Scientist: The target is an ATP-cone domain-containing protein from the Patescibacteria group.

Target sequence: MYKVEKKDGTLEDFDRGKIINGAARAGASPEEAEKIADAIETWLPTAAKDNVVNSMVIRTKGLEVFRSLNPEAAAKFESYKKPEA

Starting nanobody, numbered sequentially along the chain: QVQLQESGGGLVQPGGSLRLSCAASGRTSGDYFMGWFRQAPGKGREFVASIYSVGGDTDYTDSVKGRFTISRDNAKNTMYLQMNNLKPEDTATYYCARTDPPGVSYRASGYDHWGQGTQVTVSS

Folding the sequences together gives this model.
Amino acid sequence: MYKVEKKDGTLEDFDRGKIINGAARAGASPEEAEKIADAIETWLPTAAKDNVVNSMVIRTKGLEVFRSLNPEAAAKFESYKKPEA
Amino acid sequence: QVQLQESGGGLVQPGGSLRLSCAASGRTSGDYFMGWFRQAPGKGREFVASIYSVGGDTDYTDSVKGRFTISRDNAKNTMYLQMNNLKPEDTATYYCARTDPPGVSYRASGYDHWGQGTQVTVSS
Repeated sequence: MYKVEKKDGTLEDFDRGKIINGAARAGASPEEAEKIADAIETWLPTAAKDNVVNSMVIRTKGLEVFRSLNPEAAAKFESYKKPEA
Repeated sequence: QVQLQESGGGLVQPGGSLRLSCAASGRTSGDYFMGWFRQAPGKGREFVASIYSVGGDTDYTDSVKGRFTISRDNAKNTMYLQMNNLKPEDTATYYCARTDPPGVSYRASGYDHWGQGTQVTVSS
């Protein structure tokens, strides 16, 4: 099971539902949101250290995938979520 | 392999400034964090600042926010820590480090490549 290093230094379980919900809020279709989550999950082993990955690394990968699927919604997501870190 | 070398440490009066450099050589492409950690006598290595290689997002420990700035010059493969308004509690050996894979940014145990350290002493 993968963990996410949060901005405050704490660890939380990886939750694909958070990725799906964030993408959908920015205007991704359900199909697009699932594709983003799938891509992130497949990529996690290459980015994690001892099954831990920083939230900014996940966000960066997610934006990369989002841009390839729906550039307009990805731009909205980037502007909307940036302050939350 | 990645090799890191710090420079720029020294003795400075309270309120002064220093700029630390971390020159990287070897394989320098890919996704990674670079970070600065510091170690005062009798203490463990403490996270100071980090910069993510993609997009350049930065983070800082609270005690240095507004005073220290981490940056990179990709053409020179060099990371910097600009330290302003230095205080006696900033006295430490400063280390630069890099992750591989990116993994975590706040934990020293997550960093794979380390420099040898440079001493910063803030004293009147």

Colleague: All structures and outcomes here are computed predictions, with no experiment to confirm them.

Scientist: The first step is Tyr106→Asn in the binder's CDR3. The tyrosine lies against target Glu5, Lys7 and Gly9 and hydrogen-bonds to the Lys7 backbone. What happens?

Colleague: It ranks far lower, so the starting design remains our template. Asn106 keeps only a backbone hydrogen bond to Glu5, and binder residues 101 to 103 lose contact with target Ala47. Asparagine may favor a different loop shape here.

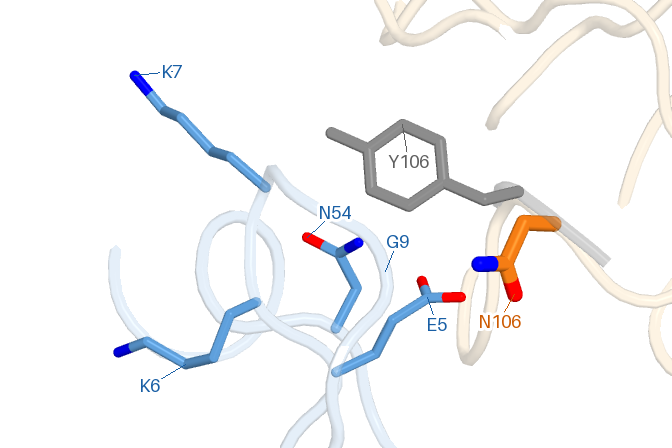
Tyr106→Asn near target Glu5, Lys7 and Gly9, with the old side chain gray, the new one orange and target residues blue. Dashes in these pictures mark polar contacts in a single prediction; the text follows the consensus of the predictions, so the two can differ.

Scientist: In CDR2, Tyr52 rests on the target helix at Met56, Val57 and Thr60. What about Tyr52→Phe?

Colleague: That is expected to be a much weaker binder, and no reliable complex is predicted. Only the hydroxyl is removed, which suggests it matters, though the starting contacts don't show why.

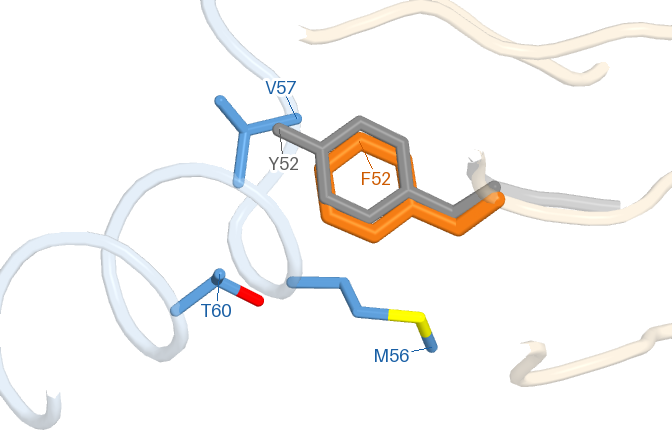
Tyr52→Phe beside target Met56, Val57 and Thr60.

Scientist: Gly103 in CDR3 makes backbone-to-backbone hydrogen bonds with target Ala47 and Asn54. How does Gly103→Trp fare?

Colleague: It ranks far below the template, with no dependable binding geometry. Glycine probably lets the loop bend and approach the target in a way that a side chain hinders.

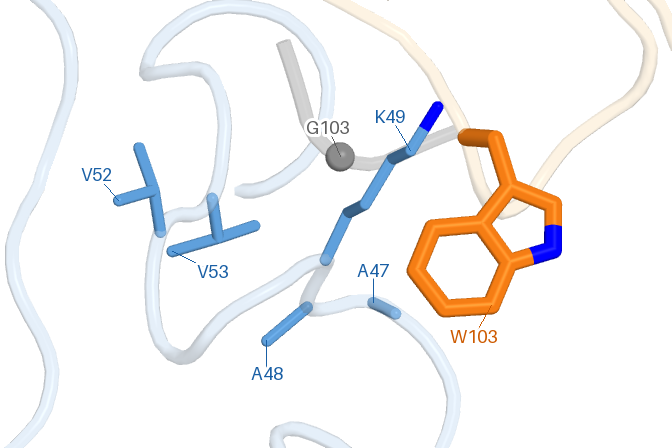
Gly103→Trp near target Ala47, Ala48, Lys49 and Val52.

Scientist: Next door, Val104 touches target Glu5 and Val52. And Val104→Asn?

Colleague: The design ranks much lower, and its placement on the target becomes uncertain. A small polar amide is probably a poor partner for the nonpolar Val52.

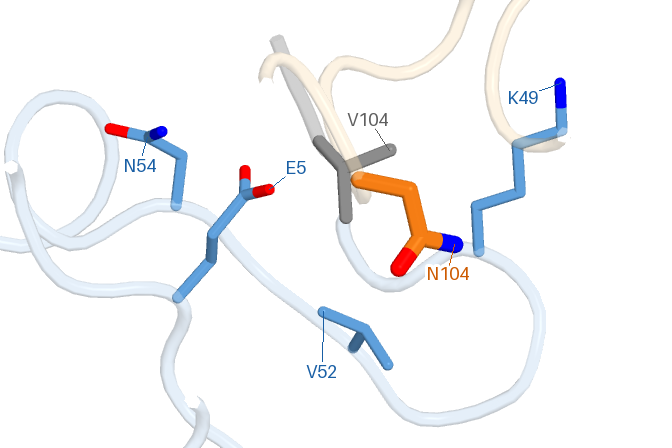
Val104→Asn among target Glu5, Lys49, Val52 and Asn54.

Scientist: Gly110, later in CDR3, only grazes target Lys49. What does Gly110→His do?

Colleague: A weaker binder is expected. The histidine lies against Lys49 and hydrogen-bonds to target Asp50, but binder Ser105 loses its bonds to target Glu5, and binder Tyr106 its packing on target Lys7. The new contacts may pull CDR3 away from that part of the site.

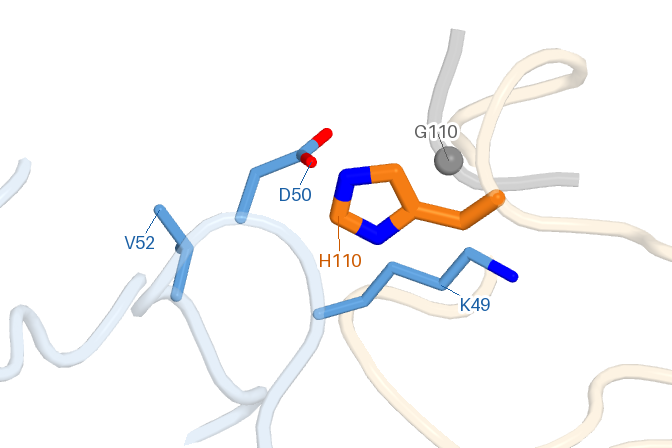
Gly110→His beside target Lys49, Asp50 and Val52.

Scientist: Back at the ring covering target Met56, Val57 and Thr60, what about Tyr52→Trp?

Colleague: It ranks far lower and yields no trustworthy complex. The larger indole may not fit against the helix.

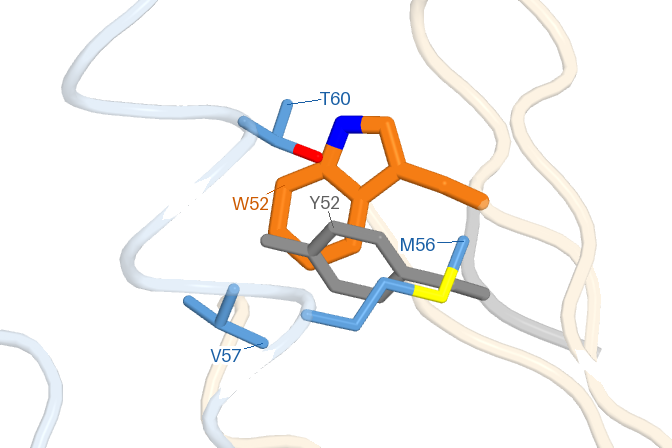
Tyr52→Trp with target Met56, Val57 and Thr60.

Scientist: And Tyr52→Val, facing those same residues?

Colleague: This also ranks far lower, again without a clear binding geometry. Valine probably cannot reach across the surface that tyrosine covers, so being hydrophobic seems insufficient here.

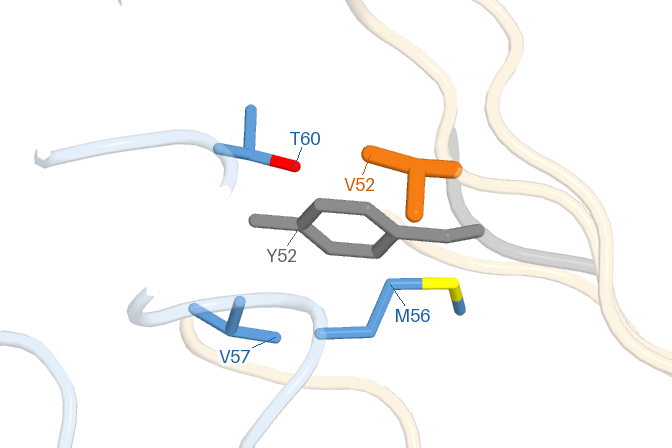
Tyr52→Val facing target Met56, Val57 and Thr60.

Scientist: Asp59 in CDR2 makes only glancing contact with target Lys7. What follows from Asp59→Asn?

Colleague: The design ranks higher and becomes the template. Asn59 hydrogen-bonds to Lys7, which also gains contacts with binder Asp57 and the backbone of binder Thr58. Binder Tyr52 now bonds to target Thr60, although CDR3 lets go of target Ala47. Removing a negative charge near a lysine might seem unhelpful, but the neutral amide may let CDR2, which already carries Asp57, settle closer.

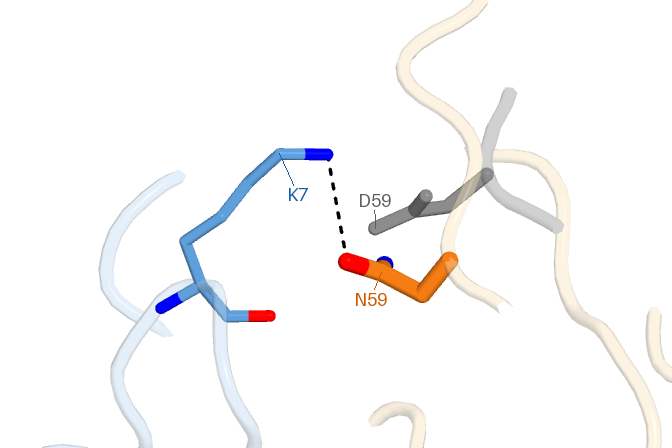
Asp59→Asn beside target Lys7.

Scientist: Thr99, at the start of CDR3, just brushes target Lys49. How about Thr99→Gln?

Colleague: It is expected to be a much weaker binder, with no reliable placement. So slight a contact doesn't explain that; perhaps the short, branched threonine supports the base of the loop.

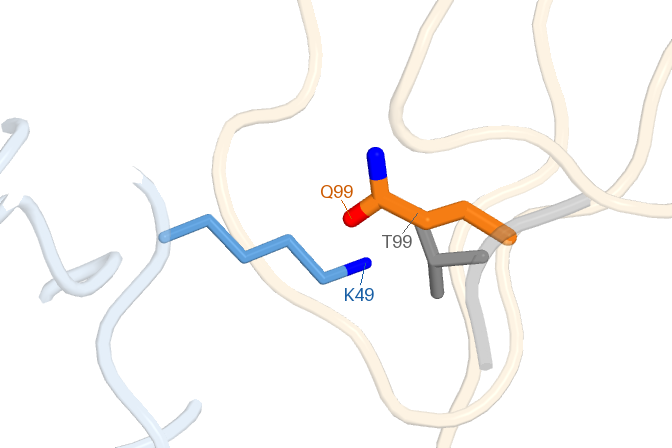
Thr99→Gln near target Lys49.

Scientist: Ser105 in CDR3 hydrogen-bonds to target Glu5 and Asn54 through its side chain, and to Glu5 through its backbone. What about Ser105→Ala?

Colleague: That ranks higher, so Ala105 joins Asn59 in the template. Only the backbone bond remains, but binder Arg107 recovers contacts seen in the starting design: a salt bridge to target Glu5, a bond to the target's Gly9 backbone and packing against its Leu11. Removing the hydroxyl may leave Glu5 freer to pair with the arginine.

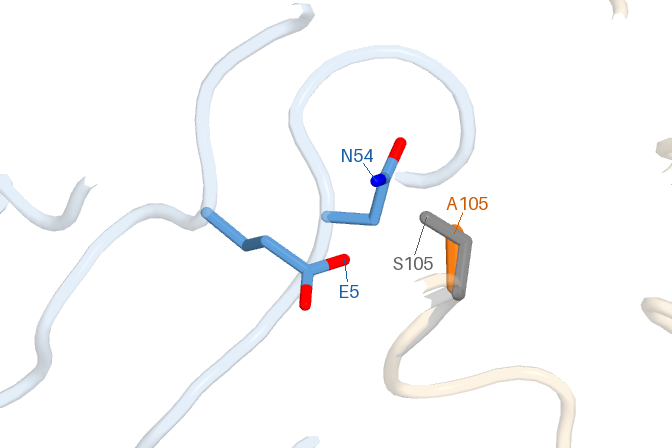
Ser105→Ala beside target Glu5 and Asn54.

Scientist: On this template, Gly103 bonds only to the backbone of target Asn54. How does Gly103→Trp do here?

Colleague: Once more it ranks far lower. The tryptophan keeps that bond and lies against target Ala47, Ala48 and Lys49, but binder Tyr52 loses target Thr60, and binder Pro101 loses its backbone bond to Lys49. Making room for the ring seems to displace other parts of the interface.

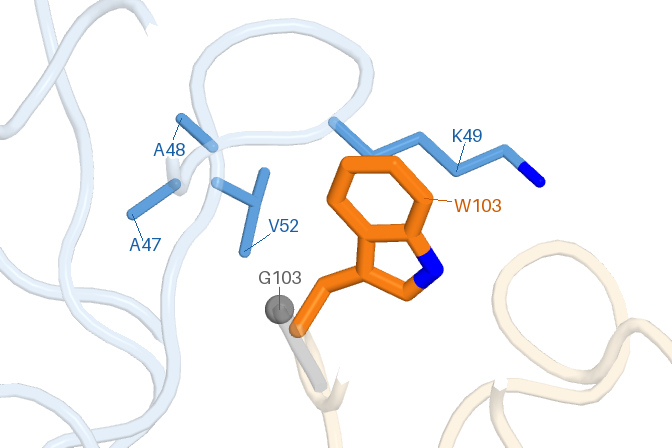
Gly103→Trp with target Ala47, Ala48, Lys49 and Val52.

Scientist: Gly110 now has a backbone hydrogen bond to target Lys49. What does Gly110→Asn give?

Colleague: A design expected to be a weaker binder. Asn110 keeps the bond and adds packing on Lys49, and CDR3 regains target Ala47. However, binder Tyr52, Pro101 and Arg107 lose hydrogen bonds to target Thr60, Lys49 and Gly9, respectively. As with histidine, a side chain here appears to shift the loop at a cost.

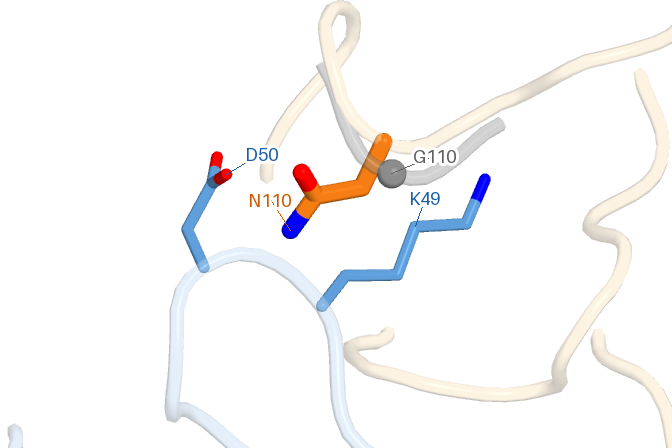
Gly110→Asn beside target Lys49 and Asp50.

Scientist: What about Thr99→Trp, where the threonine hardly meets target Lys49?

Colleague: The ranking is much lower, and no convincing complex emerges. Together with glutamine, this hints that the base of CDR3 has little room for larger residues.

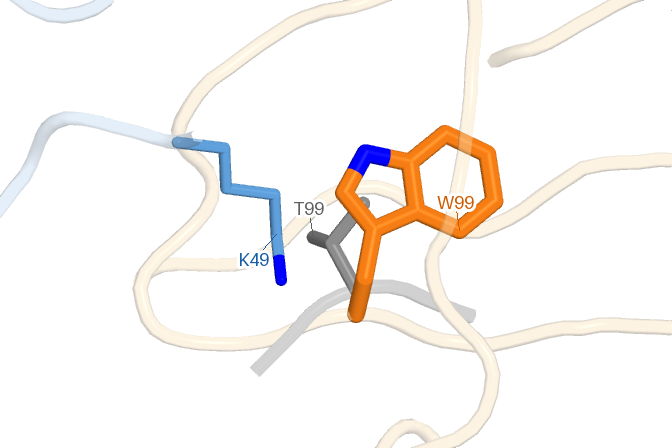
Thr99→Trp near target Lys49.

Scientist: Tyr52 now hydrogen-bonds to target Thr60 as well as covering it, Met56 and Val57. What does Tyr52→Phe do on this template?

Colleague: It ranks lower, though the drop is milder than before. The ring keeps its packing but loses the bond, and added CDR3 contacts with target Ala47 and Glu5 don't compensate. The hydroxyl probably helps seat the ring on the helix.

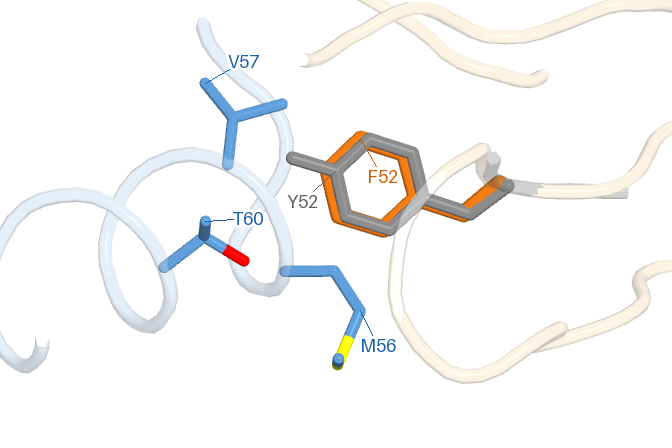
Tyr52→Phe against target Met56, Val57 and Thr60.

Scientist: Tyr106 lies along target Glu5, Lys7, Asp8 and Gly9, bonding to the Lys7 backbone. And Tyr106→Phe?

Colleague: The ranking is essentially unchanged, and the template keeps tyrosine. Phenylalanine preserves the packing and the backbone bond to Glu5 but loses the bond to Lys7. This hydroxyl seems dispensable.

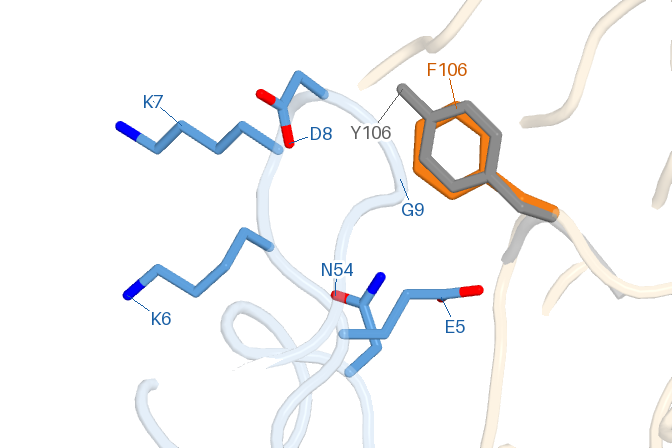
Tyr106→Phe along target Glu5, Lys7, Asp8 and Gly9.

Scientist: Val104 currently touches just target Val52. What happens with Val104→Tyr?

Colleague: It is expected to be a stronger binder, and the change is carried forward. Tyr104 spreads across target Glu5, Lys49, Asp50 and Val52 and hydrogen-bonds to Asp50. Elsewhere, binder Asn59 switches its bond to the target's Lys7 backbone, while binder Tyr52 and Pro101 lose theirs to target Thr60 and Lys49. The ring probably supplies the nonpolar cover that asparagine lacks, with enough reach to find a polar partner.

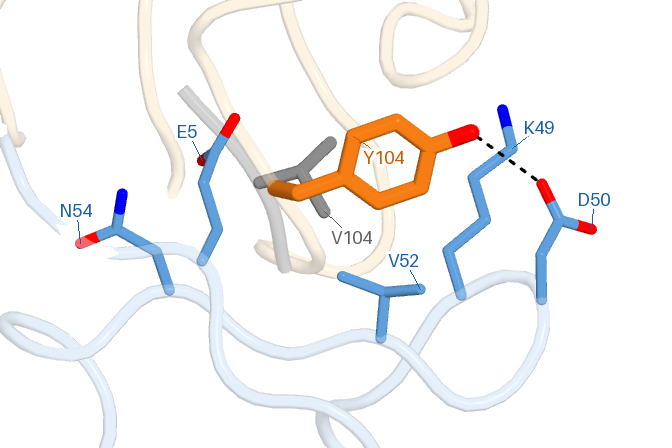
Val104→Tyr among target Glu5, Lys49, Asp50 and Val52.

Scientist: Thr58 in CDR2 bonds to target Lys7 through its backbone. How does Thr58→Leu compare?

Colleague: It ranks about level and isn't kept. Leucine makes the same backbone bond, so the side chain likely matters little to this contact.

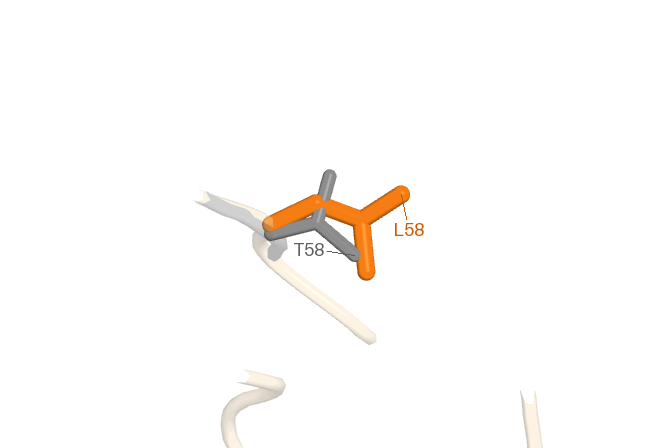
Thr58→Leu, with no target residue close enough to be drawn.

Scientist: Tyr106 now rests against target Glu5 and Lys7 and hydrogen-bonds to target Asn54. What about Tyr106→Gly?

Colleague: There is little difference in rank, and the template stays. Only the backbone bond to Glu5 survives, so the ring appears unnecessary in this setting. The large drop with asparagine may reflect that particular side chain or the earlier template; the contacts don't settle which.

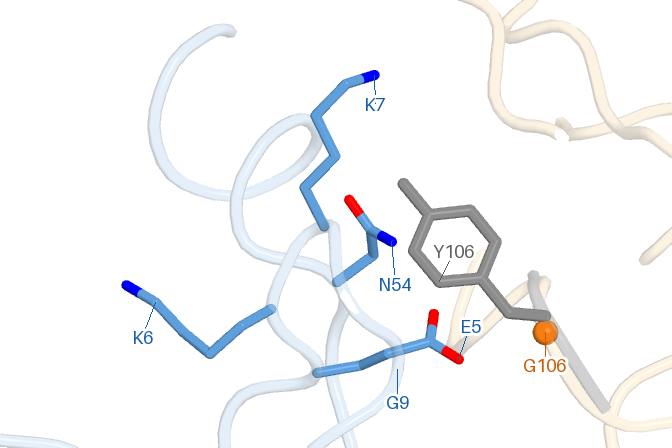
Tyr106→Gly near target Glu5, Lys7 and Asn54.

Scientist: Gly103 again pairs with the backbones of target Ala47 and Asn54. What does Gly103→Val do?

Colleague: It ranks far lower, leaving the binding geometry uncertain. Since valine and tryptophan both fare badly, the position probably depends on glycine's small size or backbone freedom.

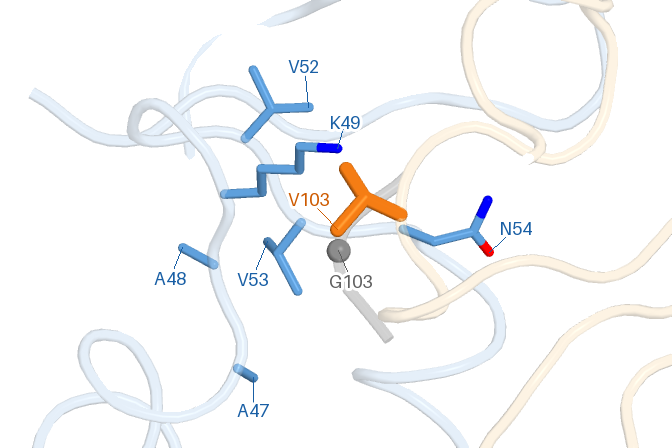
Gly103→Val near target Ala47, Lys49, Val52 and Asn54.

Scientist: Which design comes out best overall?

Colleague: The one combining Asp59→Asn, Ser105→Ala and Val104→Tyr. It ranks far higher than the start, and its interface is confidently predicted.

Final sequence: QVQLQESGGGLVQPGGSLRLSCAASGRTSGDYFMGWFRQAPGKGREFVASIYSVGGDTNYTDSVKGRFTISRDNAKNTMYLQMNNLKPEDTATYYCARTDPPGYAYRASGYDHWGQGTQVTVSS

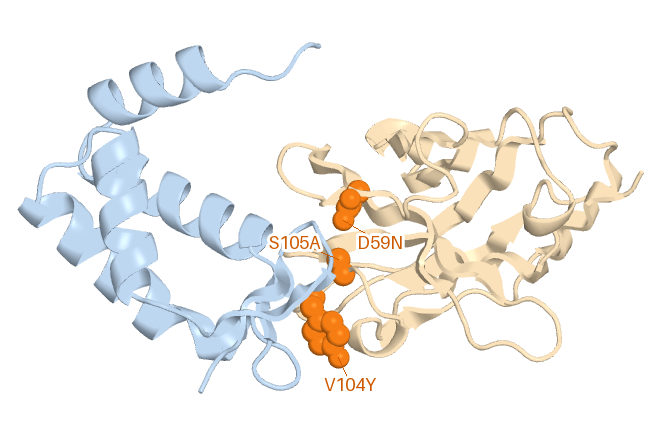
The final complex, with the target pale blue, the binder pale orange and side chains that differ from the start as orange spheres.

Scientist: So what does this target want from a binder?

Colleague: In CDR2, the predictions favor tyrosine at 52 against target Met56, Val57 and Thr60, flanked by binder Val54 and CDR1's Phe33, and a neutral amide at 59 beside target Lys7. In CDR3, they favor glycine at 103 for backbone pairing, tyrosine at 104 to cover target Val52 and reach Asp50, and alanine at 105. Binder Arg107 and Asp112 supply opposite charges to target Glu5 and Lys49, though neither is varied.

Binder positions 58 and 106 keep their backbone bonds and tolerate some substitution, but asparagine at 106 ranks far lower on the starting design. The predictions also discourage replacing Tyr52, enlarging Thr99, adding side chains at Gly103 or Gly110, and putting a small amide at 104. A new local contact seems to help only when the rest of the interface gives up little for it.